Student: The target is a DUF4286 family protein from Chloracidobacterium sp.: MIDRLSEIMITYEITATVQAELIESYENYMIDRHIPHLMETGCFATAIFSRNNARYRIRYEAHDREALSRYLKEHASRLRDDFADHFPTGIELSRDTWDVLTAFYSE

The starting binder is a nanobody, numbered sequentially along its chain: QVQLQESGGGLVQAGGSLRLSCAASGSISSSFVATWYRQAPGKQREWVATMDNENFPIYASSVEGRFTLSRDNAKNTVYLQMNSLKPEDTAVYYCNLWTNTKDYWGQGTQVTVSS

The predicted pose of the binder on its target:
Amino acid sequence: MIDRLSEIMITYEITATVQAELIESYENYMIDRHIPHLMETGCFATAIFSRNNARYRIRYEAHDREALSRYLKEHASRLRDDFADHFPTGIELSRDTWDVLTAFYSE
Amino acid sequence: QVQLQESGGGLVQAGGSLRLSCAASGSISSSFVATWYRQAPGKQREWVATMDNENFPIYASSVEGRFTLSRDNAKNTVYLQMNSLKPEDTAVYYCNLWTNTKDYWGQGTQVTVSS
């Protein structure tokens, strides 16, 4: 039971800058294949994929830090290899994490 | 064929520091995920920290800000720098390396933090 407030969720944020000729294939790949496969790992509760021109952001909400660790250990390499096979060049990626302090939702 | 050796454990007073090493010998891919676990007597093994194959680290909330992972690719060695140690950090620390096909485990190194 449990004092789990400090371990509730962590945001795993990926940012991508995509060359213009790759935008359509990148969006299709991410929506149809990569993000669904990542969500199938069971390590994340939600994913929000957003665009600002040729810059993209995916916010994955991991169930907790240990779930993110499990993703990075057991799944990430395979998913990254698949990404690199589809997009060997032309996309610059960065990663960050954020502790989730709370969330507000409208009724 | 691959052997892991943890080292750097010992006895230290609260507030002190230790650096644990996990060195791989034998033929191992340089693209591995490193994870540290710890186990205190009578307790279940606890995850401490993970560094993925692209050097992205994540820590358990109980150690974040105090522990730091690093890697020396030339030596196939992973380090866990442990600062501001507390008696609650007392445990045997285990290194795990994952290569997409197999887990490798060390024998563990004892860390004892006295008050």

Tutor: Every structure and outcome here is computed, with effects judged by comparing predicted interfaces rather than by measurement.

Student: The first variant changes the binder's isoleucine 58 to methionine, asparagine 96 to threonine and asparagine 100 to serine. Ile58, in CDR2, rests on target Leu68, Ser69 and Leu72. In CDR3, Asn96 hydrogen-bonds to target Lys73, while Asn100 grazes target Ser77 and Asp81. How is affinity affected?

Tutor: Predicted affinity falls sharply, and no reliable complex emerges. Flexible methionine may fit the helix poorly, or threonine may miss the lysine, but simultaneous replacements cannot be judged separately.

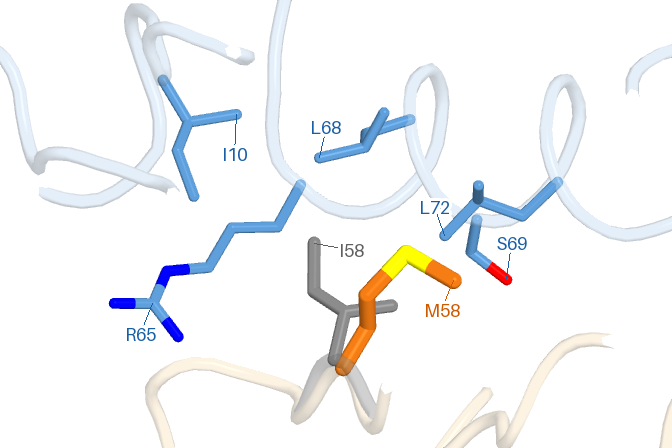
Isoleucine 58 to methionine, overlaid on the earlier pose near target Leu68 and Leu72, with the old side chain gray, the new orange and target residues blue. In every panel, a dashed line is a polar contact in that particular model; the text goes by what most predictions agree on, which may be fewer bonds.

Student: Do isoleucine 58 to arginine, tyrosine 59 to aspartate and aspartate 103 to asparagine impair binding? Besides Ile58's packing, the binder has a backbone hydrogen bond from Tyr59 to target Arg65 and a salt bridge from Asp103 to target Lys73.

Tutor: Yes, predicted binding suffers badly, with no trustworthy pose. Plausibly, arginine's charge suits the leucines poorly, and neutral asparagine forfeits the salt bridge.

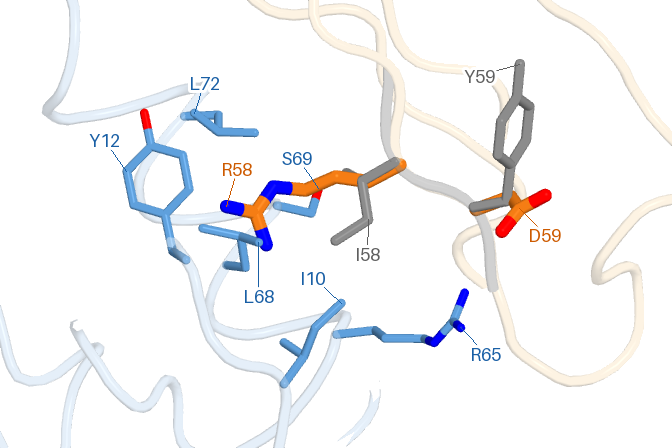
Isoleucine 58 to arginine and tyrosine 59 to aspartate, overlaid on the earlier pose near target Arg65 and Leu68.

Student: Would threonine 35 to phenylalanine, glutamate 54 to arginine and tyrosine 59 to lysine raise or lower binding? Thr35, in CDR1, brushes target Lys73, Glu54 pairs with target Arg80 and Arg95, and Tyr59 bonds to target Arg65.

Tutor: Lower it greatly, the predictions say, leaving the docking uncertain. Reversing the charge at 54 probably turns two attractions into repulsions.

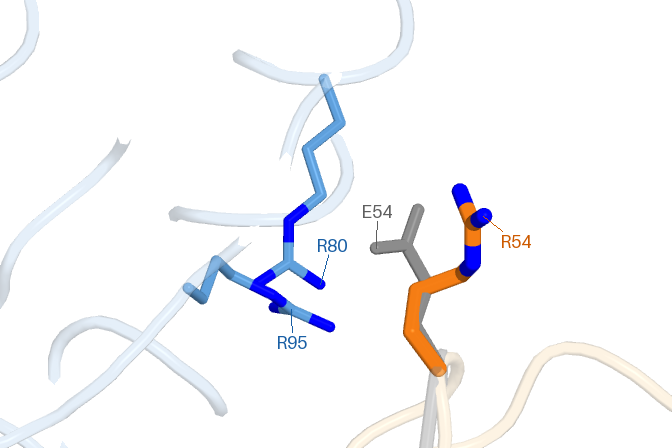
Glutamate 54 to arginine, overlaid on the earlier pose beside target Arg80 and Arg95.

Student: Evaluate phenylalanine 56 to leucine, tyrosine 59 to isoleucine and asparagine 96 to arginine. Phe56 lies against target Tyr12, Leu72, Arg95, Asp96 and Thr97; the other two bond to target Arg65 and Lys73, respectively.

Tutor: Computed affinity drops steeply, without a dependable pose. Leucine may cover that broad patch less well than a flat ring, and arginine could repel the target's lysine.

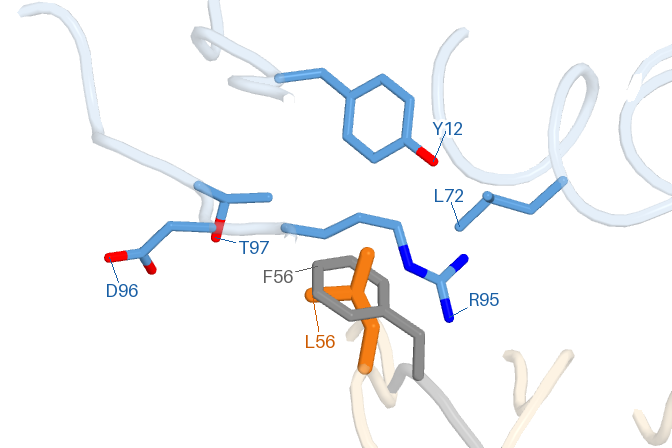
Phenylalanine 56 to leucine, overlaid on the earlier pose near target Tyr12 and Arg95.

Student: Is binding impaired by threonine 35 to glycine, aspartate 52 to phenylalanine and asparagine 100 to leucine? Asp52 touches target Leu72 and bridges target Arg80 and Arg95, whereas Thr35 and Asn100 make only glancing contact.

Tutor: Yes, severely in the prediction, which finds no convincing arrangement. Trading a small acid for an uncharged ring sacrifices both bridges, a likely contributor.

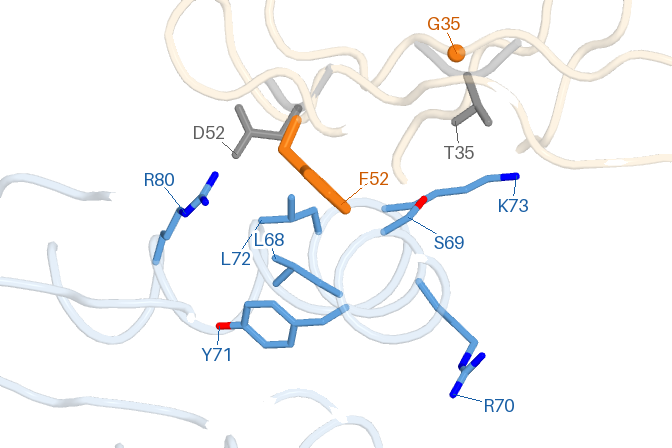
Aspartate 52 to phenylalanine and threonine 35 to glycine, overlaid on the earlier pose near target Leu72, Lys73 and Arg80.

Student: Would phenylalanine 56 to tyrosine, tyrosine 59 to asparagine and asparagine 100 to arginine strengthen or weaken binding? The originals respectively cover the patch around target Tyr12, bond to target Arg65 and skim target Asp81.

Tutor: Weaken it considerably, most likely; the modelled pose is unreliable. The added hydroxyl at 56 might be hard to accommodate, but the contacts offer no clear explanation.

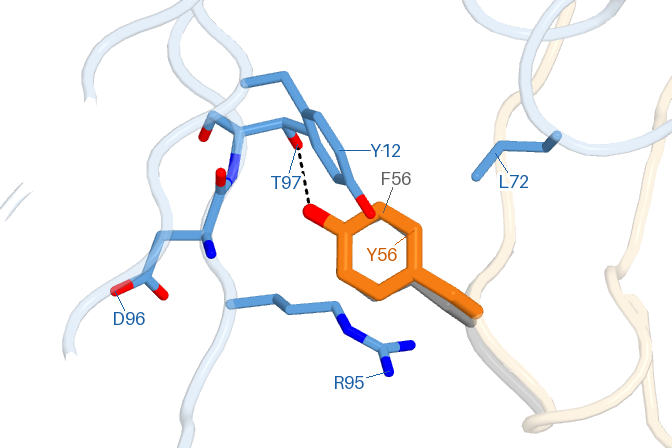
Phenylalanine 56 to tyrosine, with target Tyr12, Leu72 and Arg95.

Student: What is the effect of asparagine 53 to arginine, glutamate 54 to threonine and tyrosine 59 to threonine? Asn53 hydrogen-bonds to target Ser77 and Arg80, beside Glu54's salt bridges, and Tyr59 holds target Arg65.

Tutor: Predicted affinity decreases greatly, and the binder has no settled position. Removing an acid while adding a base probably makes CDR2 a poor match for the target's arginines.

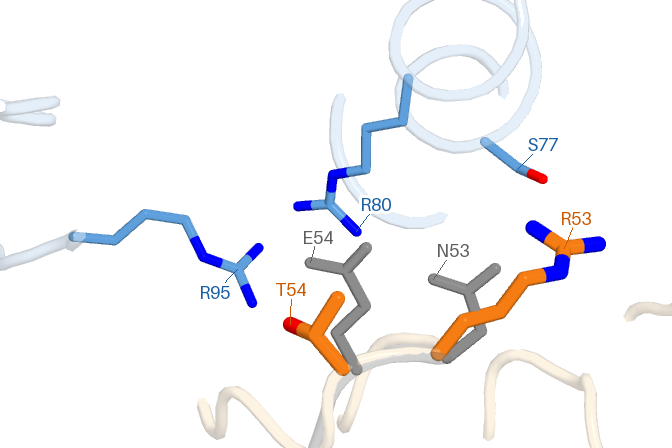
Asparagine 53 to arginine and glutamate 54 to threonine, overlaid on the earlier pose near target Arg80 and Arg95.

Student: Do asparagine 53 to serine, isoleucine 58 to valine and tryptophan 98 to tyrosine impair binding? Asn53 bonds to target Ser77 and Arg80, Ile58 meets both target leucines, and Trp98 lies against target Lys73, hydrogen-bonding to its backbone.

Tutor: No, predicted binding improves, and all three carry forward. Ser53 only grazes target Arg80, Val58 rests on target Leu68 alone, and Tyr98 keeps the packing without the hydrogen bond. The binder's framework Tyr37 also loses its bond to target Lys73. These losses don't explain the gain; perhaps smaller side chains let the surfaces settle together.

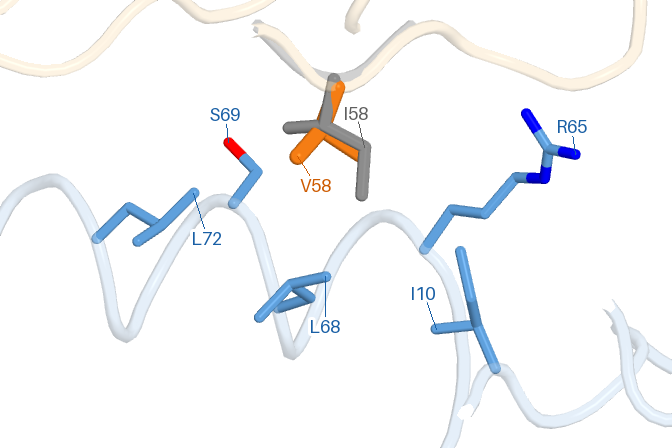
Isoleucine 58 to valine, with target Leu68, Ser69 and Leu72.

Student: Relative to that best design so far, would serine 53 to threonine, valine 58 to isoleucine and tyrosine 98 to tryptophan raise or lower binding? These residues now contact target Arg80, Leu68 and Lys73, respectively.

Tutor: Lower it, according to the prediction. Thr53 brushes target Ser77 and Arg80, Ile58 reaches target Arg65, Leu68 and Ser69, and Trp98 restores the backbone bond. Extra contact need not mean better fit, and the smaller trio stays.

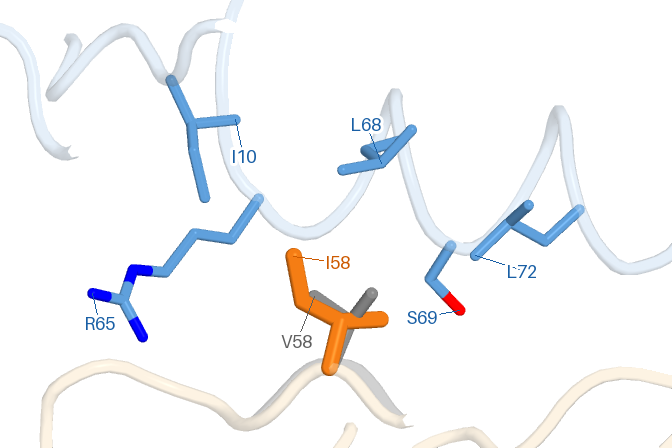
Valine 58 to isoleucine, with target Arg65, Leu68 and Ser69.

Student: Assess threonine 35 to methionine, glutamate 54 to lysine and tyrosine 98 to proline. Thr35 skims target Lys73, Tyr98 leans on it, and Glu54 bridges target Arg80 and Arg95.

Tutor: Modelled affinity plunges, with no credible pose. Lysine would face like charges, while proline removes the ring and may distort CDR3.

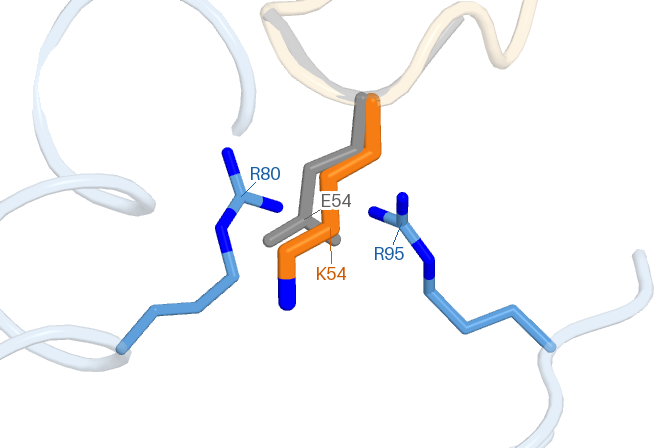
Glutamate 54 to lysine, overlaid on the earlier pose beside target Arg80 and Arg95.

Student: With those same starting contacts, do threonine 35 to tyrosine, glutamate 54 to glutamine and tyrosine 98 to glutamine harm binding?

Tutor: Yes, predicted binding is far weaker and the docking unresolved. Glutamine keeps glutamate's shape without its charge, suggesting the charge matters, though crowding at 35 or losing the ring at 98 could also be responsible.

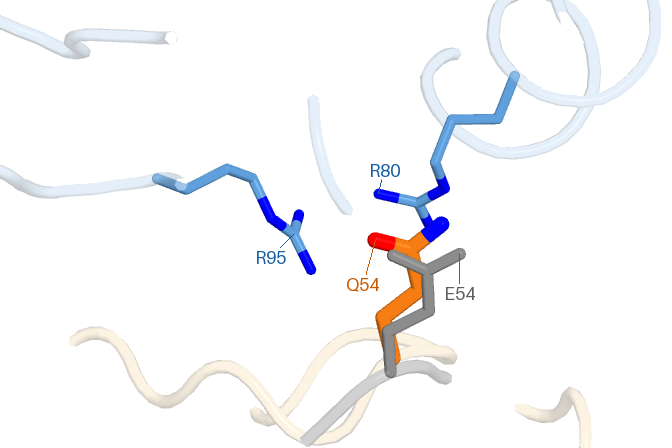
Glutamate 54 to glutamine, overlaid on the earlier pose beside target Arg80 and Arg95.

Student: Would asparagine 55 to glycine, threonine 99 to leucine and aspartate 103 to glutamate raise or lower binding? Only Asp103 has a steady contact, its salt bridge to target Lys73.

Tutor: Neither; predicted binding is about unchanged, so none is kept. Glu103 preserves the bridge, and Gly55 and Leu99 still lack steady contacts. The binder's Tyr37 regains its bond to target Lys73 and Tyr98 reaches target Glu74, without evident benefit.

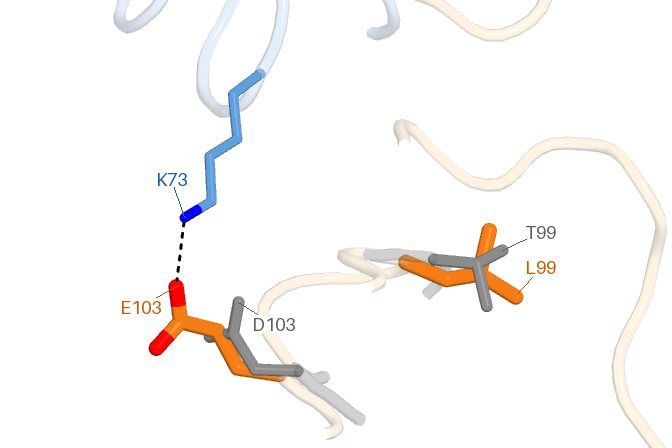
Aspartate 103 to glutamate and threonine 99 to leucine, with target Lys73.

Student: Evaluate phenylalanine 32 to tyrosine, asparagine 100 to lysine and aspartate 103 to glutamate. Neither Phe32, in CDR1, nor Asn100 now touches the target consistently, while Asp103 pairs with target Lys73.

Tutor: Predicted affinity increases, making this the best design so far. Lys100 lies against target Ser77 and forms a salt bridge with target Asp81, while Tyr32 has no steady contact. Glu103's bridge and the added Tyr37 and Tyr98 contacts match the previous variant, which gained nothing. That points to the new charge pair, although Lys100 is not tested alone.

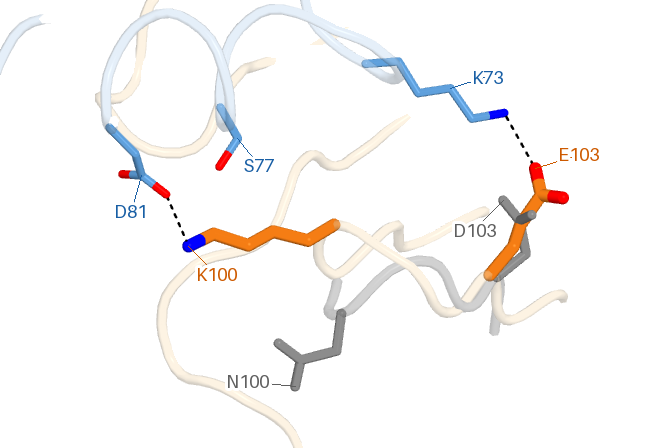
Asparagine 100 to lysine and aspartate 103 to glutamate, with target Lys73, Ser77 and Asp81.

Student: Do aspartate 52 to serine, phenylalanine 56 to tryptophan and lysine 100 to arginine impair binding? Asp52 bridges target Arg80 and Arg95, Phe56 covers target Tyr12 and Arg95 through Thr97, and Lys100 pairs with target Asp81.

Tutor: Yes, heavily in the prediction, and no firm pose remains. Arginine retains the positive charge, so the missing acid or oversized ring seems the likelier cause.

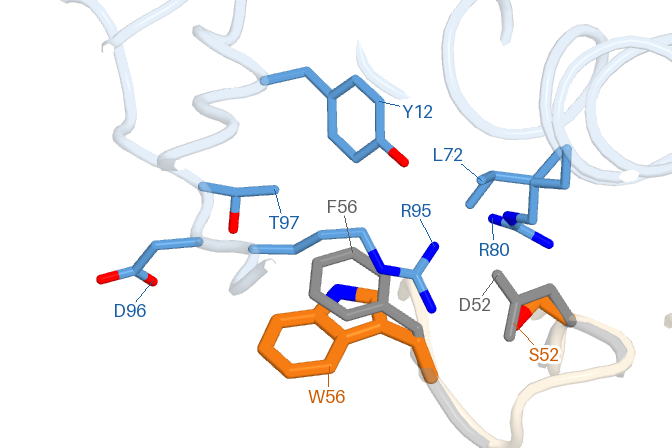
Phenylalanine 56 to tryptophan and aspartate 52 to serine, overlaid on the earlier pose near target Tyr12, Arg80 and Arg95.

Student: Would aspartate 52 to tryptophan, valine 58 to tryptophan and glutamate 103 to glutamine raise or lower binding? The acids pair with target Arg80, Arg95 and Lys73, and Val58 rests on target Leu68.

Tutor: Lower it drastically, by prediction, with no believable complex. Both acids vanish, and two large rings probably crowd the target's helix.

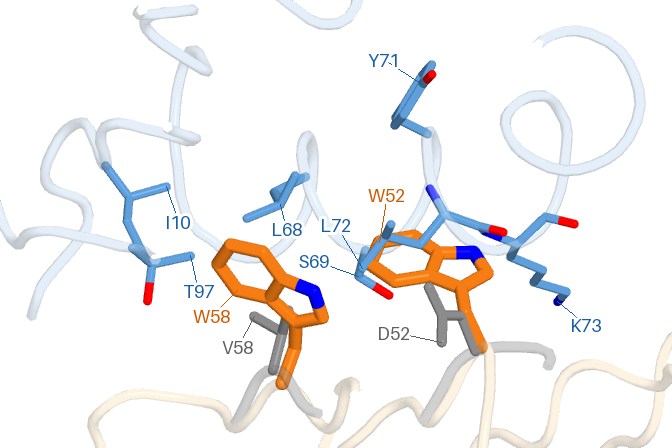
Aspartate 52 to tryptophan and valine 58 to tryptophan, overlaid on the earlier pose near target Leu68 and Leu72.

Student: How do valine 33 to leucine, serine 53 to aspartate and phenylalanine 56 to asparagine affect affinity? Val33 presses against target Lys73, Ser53 grazes target Arg80, and Phe56 covers the target's Tyr12 patch.

Tutor: Expected affinity falls a long way, and the pose is doubtful. An acid near an arginine looks attractive, but any benefit may be outweighed by losing the ring at 56 or enlarging 33.

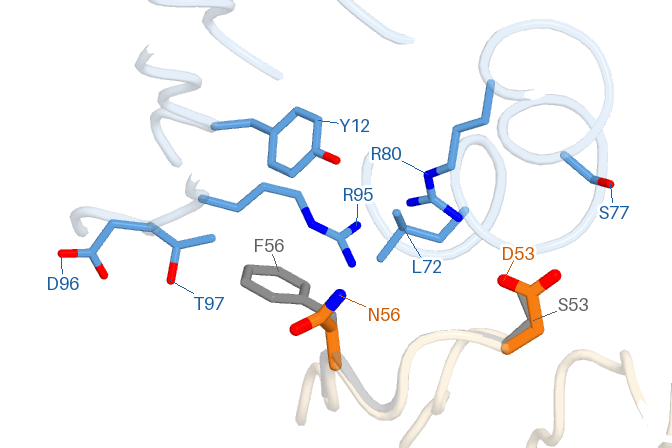
Phenylalanine 56 to asparagine and serine 53 to aspartate, overlaid on the earlier pose near target Tyr12 and Arg80.

Student: Is binding impaired by threonine 35 to tryptophan, aspartate 52 to tyrosine and tyrosine 59 to glutamate? Thr35 brushes target Lys73, Asp52 bridges target Arg80 and Arg95, and Tyr59's backbone bonds to target Arg65.

Tutor: Yes, predicted binding deteriorates greatly, without a reliable pose. Added bulk and lost salt bridges are plausible causes.

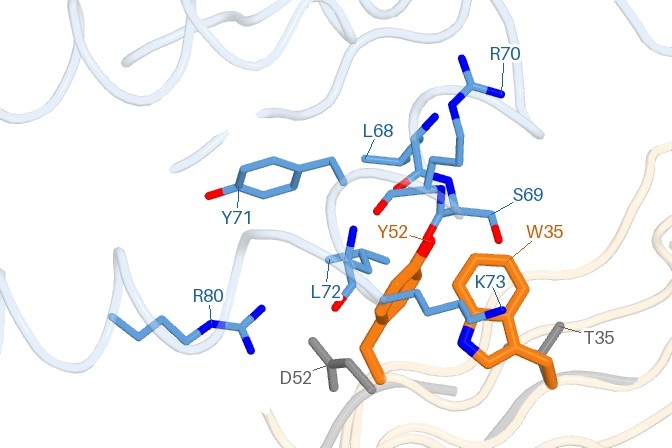
Aspartate 52 to tyrosine and threonine 35 to tryptophan, overlaid on the earlier pose near target Leu72, Lys73 and Arg80.

Student: Which design is best overall?

Tutor: The one carrying Tyr32, Ser53, Val58, Tyr98, Lys100 and Glu103. Its predicted binding is far better than the start's, with moderate confidence in the interface: QVQLQESGGGLVQAGGSLRLSCAASGSISSSYVATWYRQAPGKQREWVATMDSENFPVYASSVEGRFTLSRDNAKNTVYLQMNSLKPEDTAVYYCNLYTKTKEYWGQGTQVTVSS

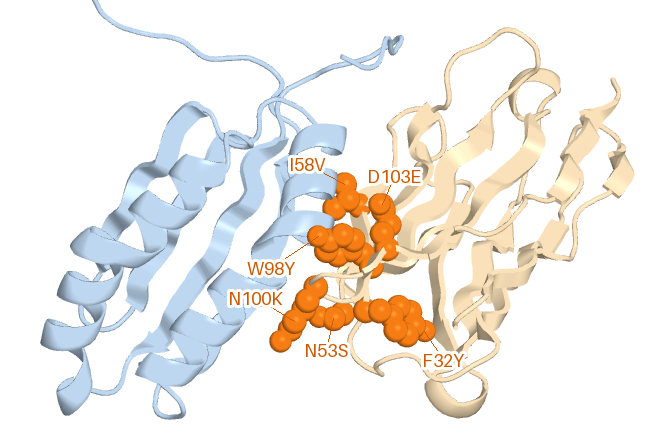
The final complex, with the target pale blue, the binder pale orange and changed side chains as orange spheres.

Student: What does this target want from a binder?

Tutor: The predictions favor complementary charges: binder acids at 52 and 54 for target Arg80 and Arg95, either acid at 103 for target Lys73, and lysine at 100 for target Asp81. The binder's Val33, Tyr37, Asn96 and Tyr98 also surround that target lysine. Phe56 supplies a flat ring for the target's strands, with compact residues favored at 53 and 58. Along the target's helix, binder Trp47 and Thr50 bond to Ser69, and binder Tyr59 and Glu64 engage Arg65, though the framework residues and Thr50 are never varied.

The predictions argue against removing the acids, adding bulk at 35, 52 or 58, or replacing Phe56 or Tyr59. Since replacements always come in groups, these warnings reflect recurring patterns rather than isolated effects.